Target, a DUF2218 domain-containing protein: MPLSRAEIATPSGERLMSRLCQHWAHKFDVEQSEQQATITFEAGTCLMYAEPERLLVSIETLEEEHLDQLEGVVESHLVRMAKDEPLEIVWEN

Starting antibody Fv: VH: QVQLEQSGAEVKKPGSSVKVSCKASGPTFSDYDISWVRQAPGQGLEWMGRIRPKFGIPNYAQKFQGRVTFTADKSTATSYMELRSLKSEDTAVYYCAREGEVNLILPMDVWGLGTTVTVSS VL: DIVMTQSPLSLPVIPGEPASISCRSSQSNVLGNIDLGFDWYLQKPGQSPQLLIYLVSNRASGVPDRFSGSGSGTDFTLTISRVEAEDVGVYYCLQSWGLRRGTFGGGTKLEIK

A model of the two together, with the target as the first chain:
């Protein structure tokens, strides 16, 4: 299965994770604890783990073309939700 | 009301570079991203990439990666696009556009008038 | 890369009649229409492009309600219920996936018969 991971340096990992989960909770299955969340899309899953100075993100899909789509969508939402904080997101496959 | 003022037309030789400016008038320049779009004569629109002026963080379309540089100067509310190693096929009108924010969607809602760049020997 | 295929390339119309422009994406949208960056732009003769529709179906400020957008998956449509002379120009679709976008369609030239 196609898999992508990002390690995002940020002190705001829990806040960003929570906002992303809230944004999609009405459309997708979201499981969330204080440090971890899973968002289940039809095309794949996004797992997040928040640490004090970073947010770890893993995306897994059934199709490789869907991996690029979910990377782009998750990345752009996090960047916009961070508003006043610069995020640098590098995806590793 | 936001307006985008672009620098004037340029005539360049192959192999040189061009730097086009895009100055925002109105409030909140750094709150919005700026896209660059070009249009060759008689052809369609081609997205080149974007920059977040607040942080100076660019994203480039793959076709232009390595040939284009976006920068921004917050003190003058001006974004810049520099295209290097010019070829005749780079002859086009170059537009800057503001990306609006509506529910995290980034449509290009305000456009500059365009800057004509002609590359000829 | 996303390839956007627009049709028709040229669309001659009689004023007062409806018009429809299609755009097909090479990749399906994994999130449906909720967060799909799908826009329609109009470039009138001698002018810069202007935003008509965003998020598949939302009209931009000042755009008449005779313009509507629809679609899902890979197939999207711009509809003009009653074409007016001021609607002439080239229409472009654009799809994006966050910050890693955007590919314009090839354009559809709407002109009066």
């Amino acid at each position: 299965m196609p898999l992508s991971r990002a390690e995002i340096a940020t002190p705001s990992g829990e806040r960003l994770m929570s906002r992303l989960c809230q944004h999609w909770a009405h459309k997708f299955d979201v499981e969330q604890s204080e440090q971890q969340a899973t968002i289940t899309f039809e095309a794949g899953t996004c797992l997040m783990y928040a640490e004090p100075e970073r947010l770890l993100v893993s995306i897994e899909t059934l199709e490789e073309e869907h991996l690029d789509q979910l990377e782009g969508v998750v990345e752009s939402h996090l960047v916009r939700m961070a508003k006043d904080e610069p995020l640098e997101i590098v995806w590793e496959n | 009301q936001v307006q985008l003022e672009q620098s004037g037309a340029e005539v360049k030789k192959p192999g040189s570079s061009v730097k086009v400016s895009c100055k925002a008038s109105g409030p909140t320049f750094s709150d919005y991203d700026i896209s660059w779009v070009r249009q060759a004569p008689g052809q369609g629109l081609e997205w080149m990439g974007r920059i977040r002026p607040k942080f100076g963080i660019p994203n480039y379309a793959q076709k232009f990666q390595g040939r284009v540089t976006f920068t921004a100067d917050k003190s003058t509310a001006t974004s810049y696009m520099e295209l290097r190693s010019l070829k005749s096929e780079d002859t086009a009108v170059y537009y800057c556009a503001r990306e609006g924010e509506v529910n995290l969607i980034l449509p290009m809602d305000v456009w500059g008038l365009g800057t004509t760049v002609t590359v000829s020997s | 890369d996303i390839v956007m295929t627009q049709s028709p390339l040229s669309l001659p119309v009689i004023p007062g009649e409806p018009a429809s422009i299609s755009c097909r994406s090479s990749q399906s949208n994994v999130l449906g229409n909720i967060d799909l960056g799908f826009d329609w732009y109009l470039q009138k003769p001698g002018q810069s492009p202007q935003l008509l529709i965003y998020l598949v179906s939302n009209r931009a400020s000042g755009v008449p309600d005779r313009f509507s957008g629809s679609g899902s998956g890979t197939d999207f449509t711009l509809t003009i219920s009653r074409v007016e002379a001021e609607d002439v120009g080239v229409y472009y679709c654009l799809q994006s996936w966050g910050l890693r976008r955007g590919t314009f369609g090839g354009g559809t030239k709407l002109e009066i018969k």

The site was largely helical, running from H23 to K27 and from E65 to M81, with F28, F41 to A43 and K83 to P86 alongside. The heavy chain initially surrounded R80 and reached the D84 loop. The light chain laid CDR-L1 across a hydrophobic patch around F41, L70 and V73, and CDR-L3 along the helix carrying Q69 and E75.

Binder residues carry the prefix H: or L: and are numbered sequentially along each chain; target residues have no prefix. Every structure and outcome here was computed, and none was measured experimentally. Each mutant was made from, and compared with, the incumbent, the best design up to that point.

## Mutant 1

Changing S to R at position L:28 and L to N at L:36 left predicted binding about the same, so the starting design stayed. L:R28 kept the hydrogen bond to Q69, which used the backbone and needed no particular side chain. L:N36 only grazed Q69 and V73.

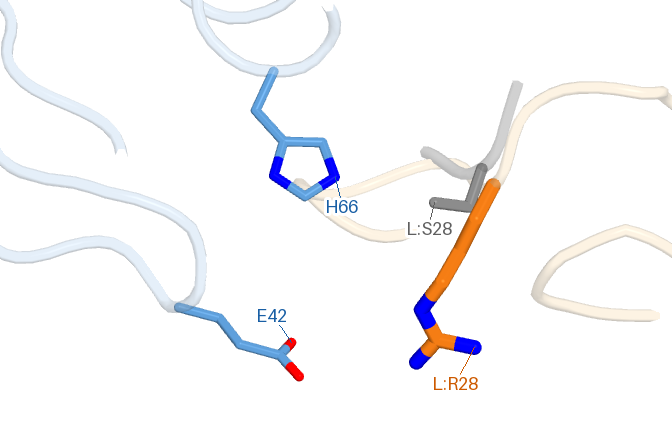
S to R at L:28 near E42 and H66, with the old side chain gray, the new one orange and target residues blue. Each close-up shows one of several predicted models, with close polar atoms joined by dashes; only those that persist from model to model count as bonds in the text.

## Mutant 2

With P to I at position H:107 and W to F at L:97, the Fv was predicted to bind more tightly and became the incumbent. The smaller ring still lay against Q69, while H:107 made no lasting contact either way. H:L104 gained packing with H23, perhaps through a shift in CDR-H3, but neither mutation could be credited alone.

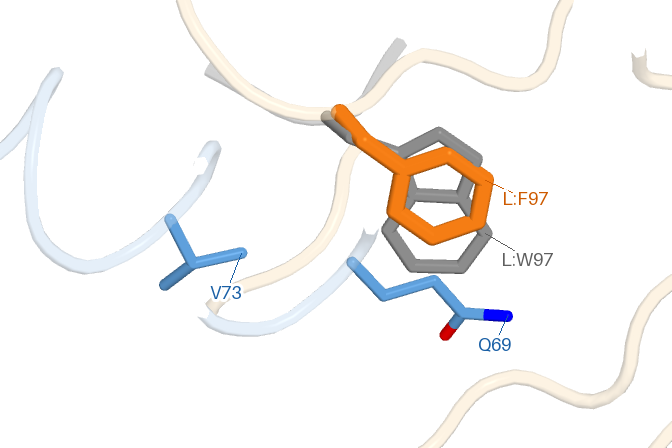
W to F at L:97, with Q69 and V73.

## Mutant 3

G to S at position L:102 gave tighter predicted binding and was kept. The contacts did not explain it: neither residue engaged the target, and L:Q27 and L:V30 actually lost interactions with Q69. Serine may have restrained CDR-L3.

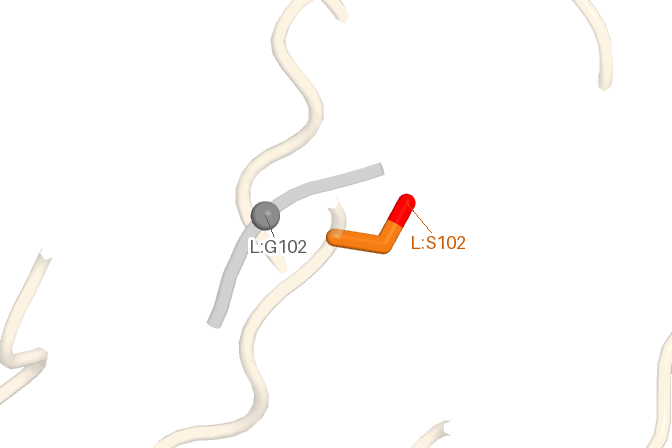
G to S at L:102, with no target residue near enough to draw.

## Mutant 4

This mutant combined F to R at position H:55, L to P at H:104, I to L at H:105 and L to A at L:99. It was predicted to bind much more weakly and was dropped. No reliable pose emerged, so only the old contacts could be read: H:F55 had covered D84 to P86, H:L104 had met H23, H77, R80 and M81, and L:L99 had touched S76 and V79. Altering these hydrophobic supports together was plausibly too much.

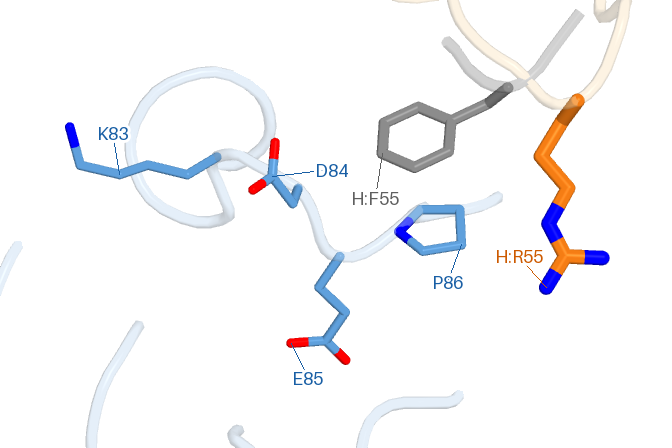
F to R at H:55, with K83, D84, E85 and P86.

## Mutant 5

S to R at position L:28, L to D at L:31 and L to A at L:99 together produced far weaker predicted binding, and the incumbent held. L:L31 had nestled among F41, Q69, L70 and V73; the aspartate abandoned them and sat near the similarly charged E42. L:A99 no longer reached S76 or V79. A new salt bridge from L:D35 to K27 apparently could not compensate.

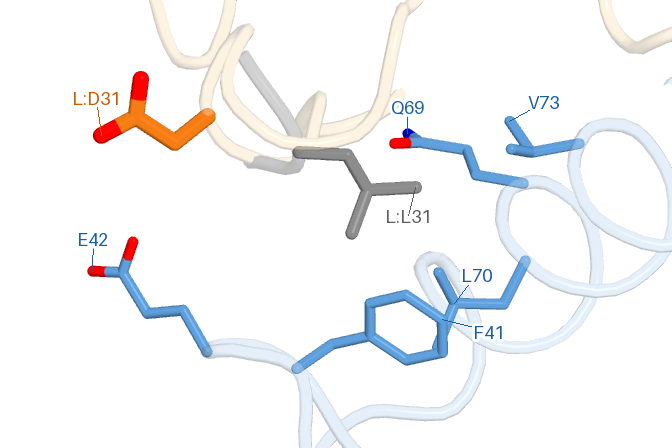
L to D at L:31, with F41, E42, Q69, L70 and V73.

## Mutant 6

Pairing L to D at position L:31 with V to L at L:56 made little predicted difference, and neither was kept. The aspartate again lay near E42, while L:56 stayed clear of the target. L:I34 moved against F41 and the L:N33 backbone bonded to K27, perhaps offsetting the lost leucine. This hinted that the shortened L:99 had contributed to the previous loss.

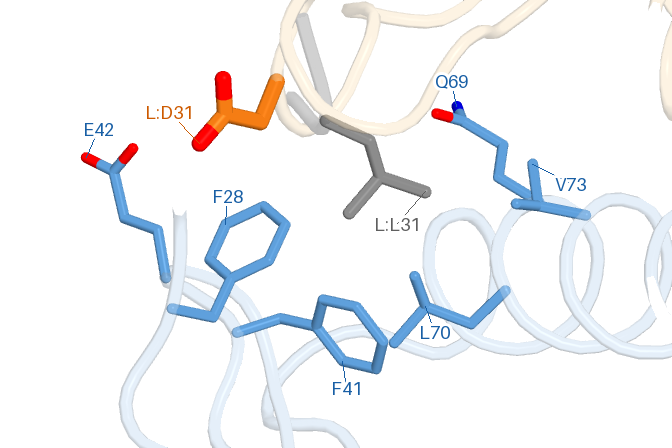
L to D at L:31, with F28, F41, E42, Q69, L70 and V73.

## Mutant 7

G to P at position L:32 was predicted to bind about as well as the incumbent and was set aside. The proline ring met K27 and F28, which glycine had not, but the extra contact brought no clear benefit.

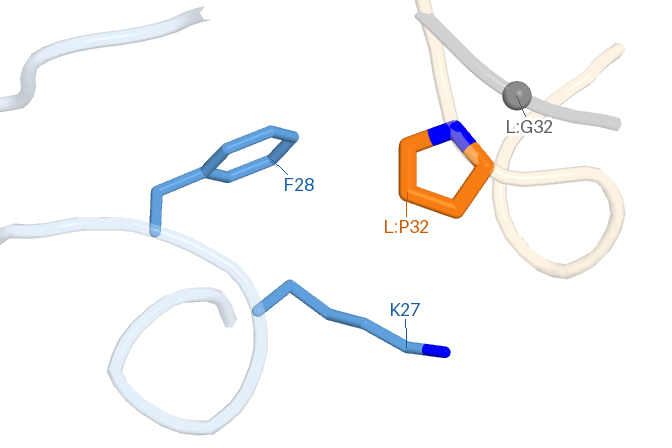
G to P at L:32, with K27 and F28.

## Mutant 8

The mutations were G to S at position H:100, S to R at L:28, L to D at L:31 and G to P at L:32. Tighter binding was predicted, and all were carried forward. L:D31 now lay against F28, F41 and E42 and hydrogen-bonded to the E42 backbone, despite the like charges. L:R28 formed a salt bridge with E42, and L:P32 rested against the same residue; H:S100 stayed out of contact. None of the CDR-L1 mutations had featured in a gain before, suggesting that they worked together, though H:S100 could also have mattered.

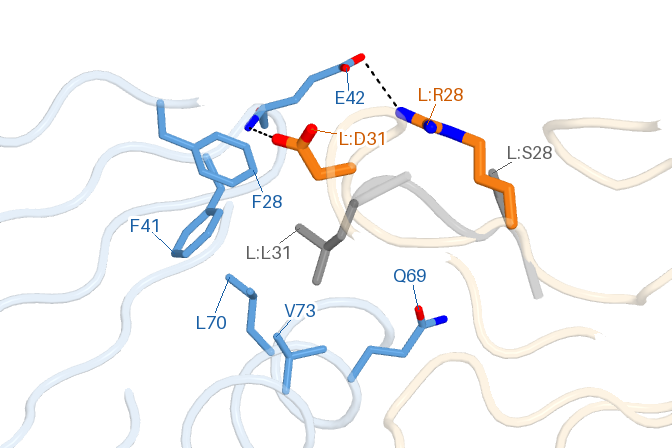
L to D at L:31 and S to R at L:28, with F28, F41, E42, Q69, L70 and V73.

## Mutant 9

D to A at position H:33 with Q to Y at L:27 sharply weakened predicted binding and was discarded. Alanine removed the salt bridge to R80. Tyrosine still touched Q69 but lost glutamine's hydrogen bond to it and the contact with E65. Either polar loss could have been responsible.

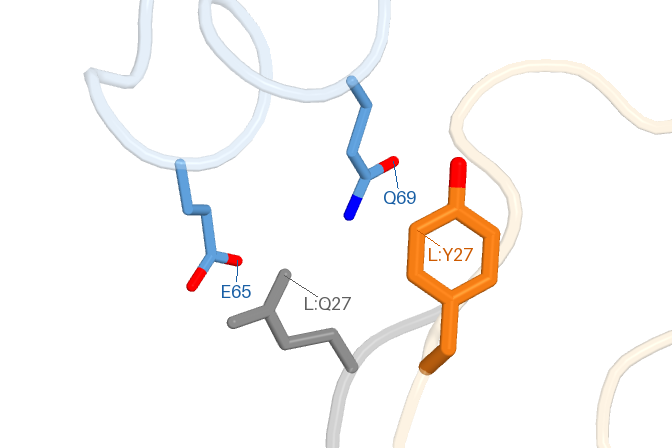
Q to Y at L:27, with E65 and Q69.

## Mutant 10

Carrying E to D at position H:99, L to N at L:36 and V to L at L:56, this mutant was predicted to bind more tightly and took over as incumbent. Of the new residues, only L:N36 even brushed the target, at V73. Hydrogen bonds appeared elsewhere, from H:R52 to the K83 backbone, the L:R28 backbone to H66, and L:D35 to H23. The benefit therefore seemed indirect.

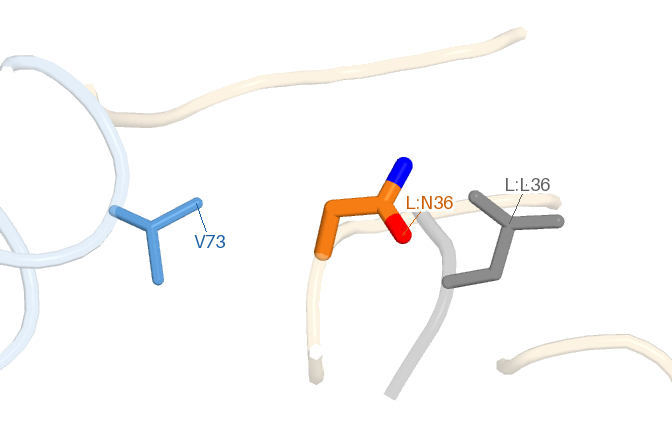
L to N at L:36, with V73.

## Mutant 11

Much weaker binding was predicted for I to V at position H:105, R to S at L:28 and D to F at L:31, so the incumbent remained. L:F31 contacted F41, A43, Q69 and L70 but could not reproduce aspartate's hydrogen bond to the E42 backbone. L:S28 lost the backbone bond to H66, and H:V105 gave up a marginal contact with H77. Added hydrophobic surface seemed a poor trade for those bonds.

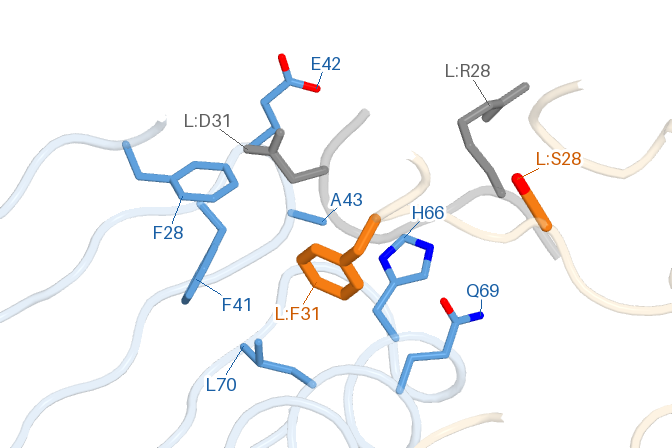
D to F at L:31 and R to S at L:28, with F28, F41, E42, A43, H66, Q69 and L70.

## Mutant 12

Reverting D to L at position L:31, alone, was predicted to make binding far weaker and was rejected. Leucine returned to L70 and V73, but the bond to E42 vanished, as did the backbone bonds from L:R28 to H66 and L:V30 to A43. Aspartate had shown no advantage in the earlier loop, yet here it appeared to hold its neighbors in register.

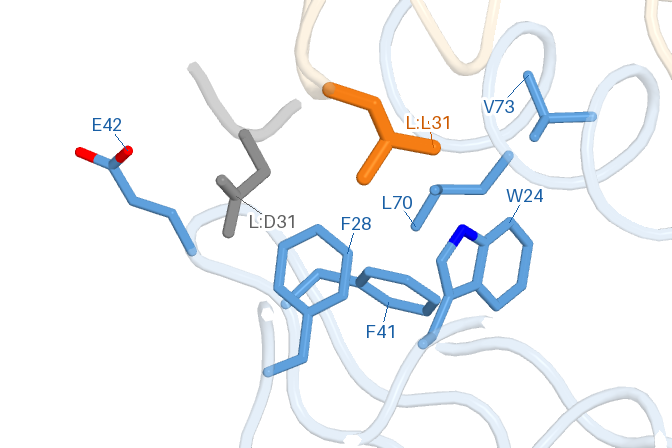
D to L at L:31, with W24, F28, F41, E42, L70 and V73.

## Mutant 13

N to T at position L:29 left predicted binding essentially unchanged and was not adopted. Both small polar residues only skimmed H66 and Q69, so little seemed to depend on the choice.

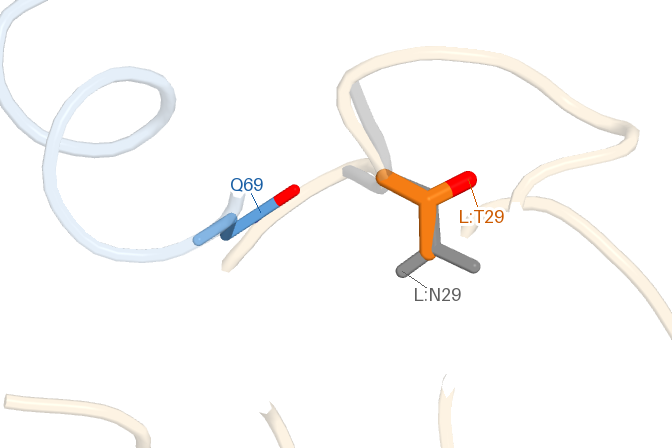
N to T at L:29, with Q69.

## Mutant 14

With V to A at position L:30 and D to I at L:35, the Fv was predicted to bind more weakly, and the incumbent stood. Alanine preserved the backbone bonds to A43 and Q69, losing only packing against A43. Isoleucine forfeited hydrogen bonds to H23, W24 and H77 and the salt bridge to K27, making it the likelier, though unproven, cause.

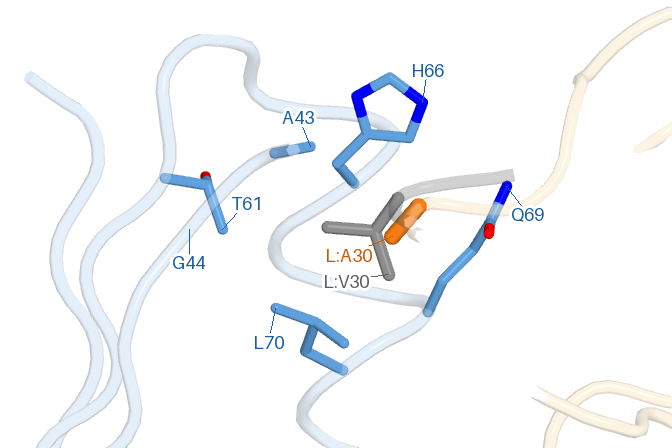
V to A at L:30, with A43, G44, T61, H66, Q69 and L70.

## Mutant 15

D to L at position L:31 plus A to F at L:60 brought a large drop in predicted binding and was not retained. L:60 lay away from the target, and the losses at E42, A43 and H66 repeated those of mutant 12. The leucine probably sufficed to explain the drop.

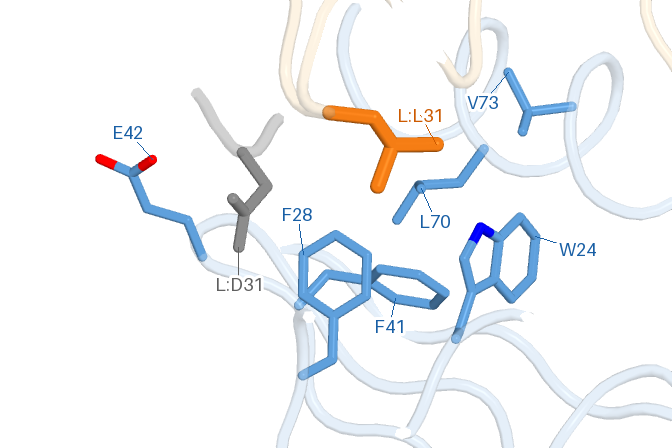
D to L at L:31, with W24, F28, F41, E42, L70 and V73.

## Mutant 16

This mutant had R to L at position H:52, L to F at H:104 and F to L at L:97. Predicted binding was much weaker, leaving the incumbent in place. H:L52 relieved a like-charge approach to R80 but lost the hydrogen bond to the K83 backbone. H:F104 and L:L97 kept their predecessors' partners, although several CDR-L1 hydrogen bonds disappeared. The contacts singled out no one mutation.

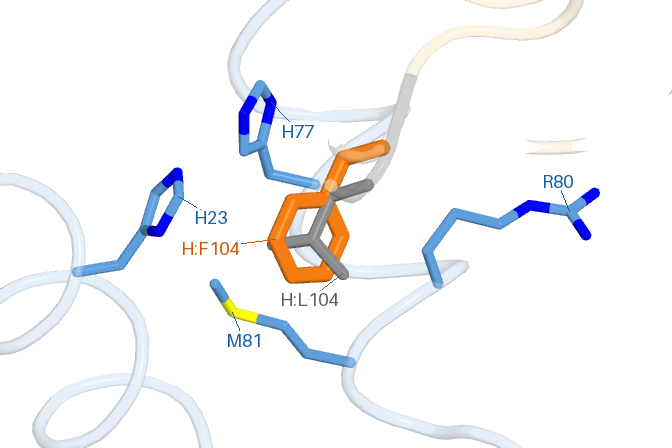
L to F at H:104, with H23, H77, R80 and M81.

## Mutant 17

V to H at position L:30 was predicted to bind far more weakly and was dropped. Valine had fitted among A43, H66 and L70, with backbone bonds to A43 and Q69; histidine kept only packing against A43. Since alanine had preserved those bonds, the larger, polar ring probably displaced the loop.

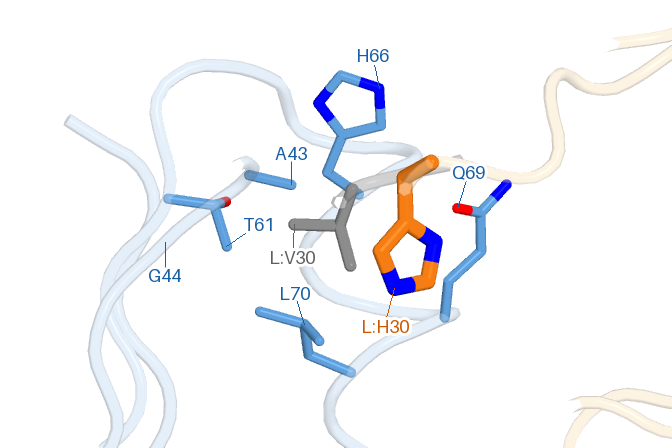
V to H at L:30, with A43, G44, T61, H66, Q69 and L70.

## Mutant 18

Combining I to V at position H:57, I to R at L:34, F to K at L:97 and G to V at L:98 greatly weakened predicted binding, and none was kept. The complex could not be modelled with confidence. L:I34 had rested against F41 and V73, and L:F97 against Q69, so charges there may have been hard to bury. Valine may also have crowded L:98, close to G72, V73 and S76.

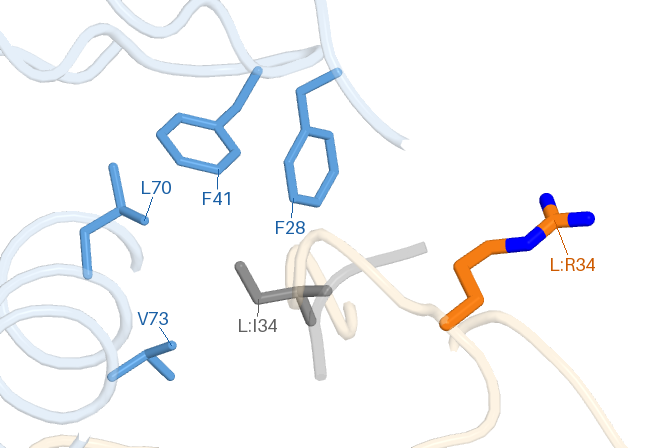
I to R at L:34, laid onto the incumbent's pose, with F28, F41, L70 and V73.

## The final design and its target

The best design was mutant 10: VH: QVQLEQSGAEVKKPGSSVKVSCKASGPTFSDYDISWVRQAPGQGLEWMGRIRPKFGIPNYAQKFQGRVTFTADKSTATSYMELRSLKSEDTAVYYCARDSEVNLILIMDVWGLGTTVTVSS VL: DIVMTQSPLSLPVIPGEPASISCRSSQRNVDPNIDNGFDWYLQKPGQSPQLLIYLLSNRASGVPDRFSGSGSGTDFTLTISRVEAEDVGVYYCLQSFGLRRSTFGGGTKLEIK

It accumulated the mutations of mutants 2, 3, 8 and 10 and was predicted to bind far more tightly than the start, with a confidently modelled interface.

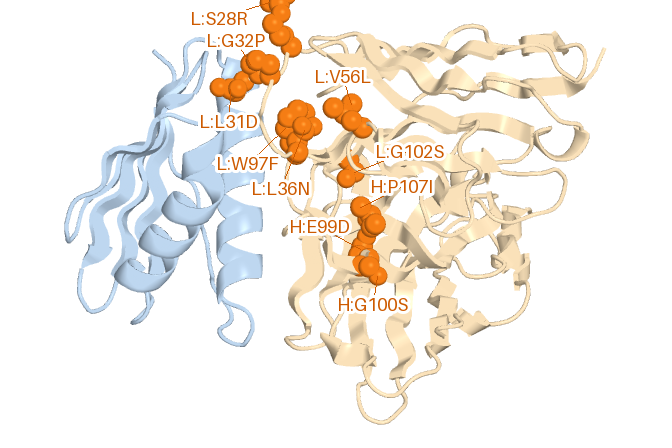
The final complex, with the target pale blue, the binder pale orange and side chains differing from the start as orange spheres.

The predictions favored a CDR-L1 fitted closely to E42, A43, H66 and Q69. The firmest evidence was for valine over histidine at L:30 and, once the loop carried L:R28 and L:P32, aspartate over leucine at L:31. Serine also beat glycine at L:102, without touching the target.

Other preferences rested on combined mutations and modelled contacts. Acidic side chains suited L:35, beside H23, W24, K27 and H77, and H:33 and H:101, beside R80. Basic ones at H:54, L:100 and L:101 met D84, E75 and D68, while L:Q27 and H:R52 supplied hydrogen bonds. Hydrophobic residues at H:55, H:104, L:34, L:97 and L:99 provided the packing.

The predictions argued against bulk at L:30, against trading the polar anchors at L:31, L:35 or H:33 for hydrophobic residues, and against shortening or charging several packing residues at once.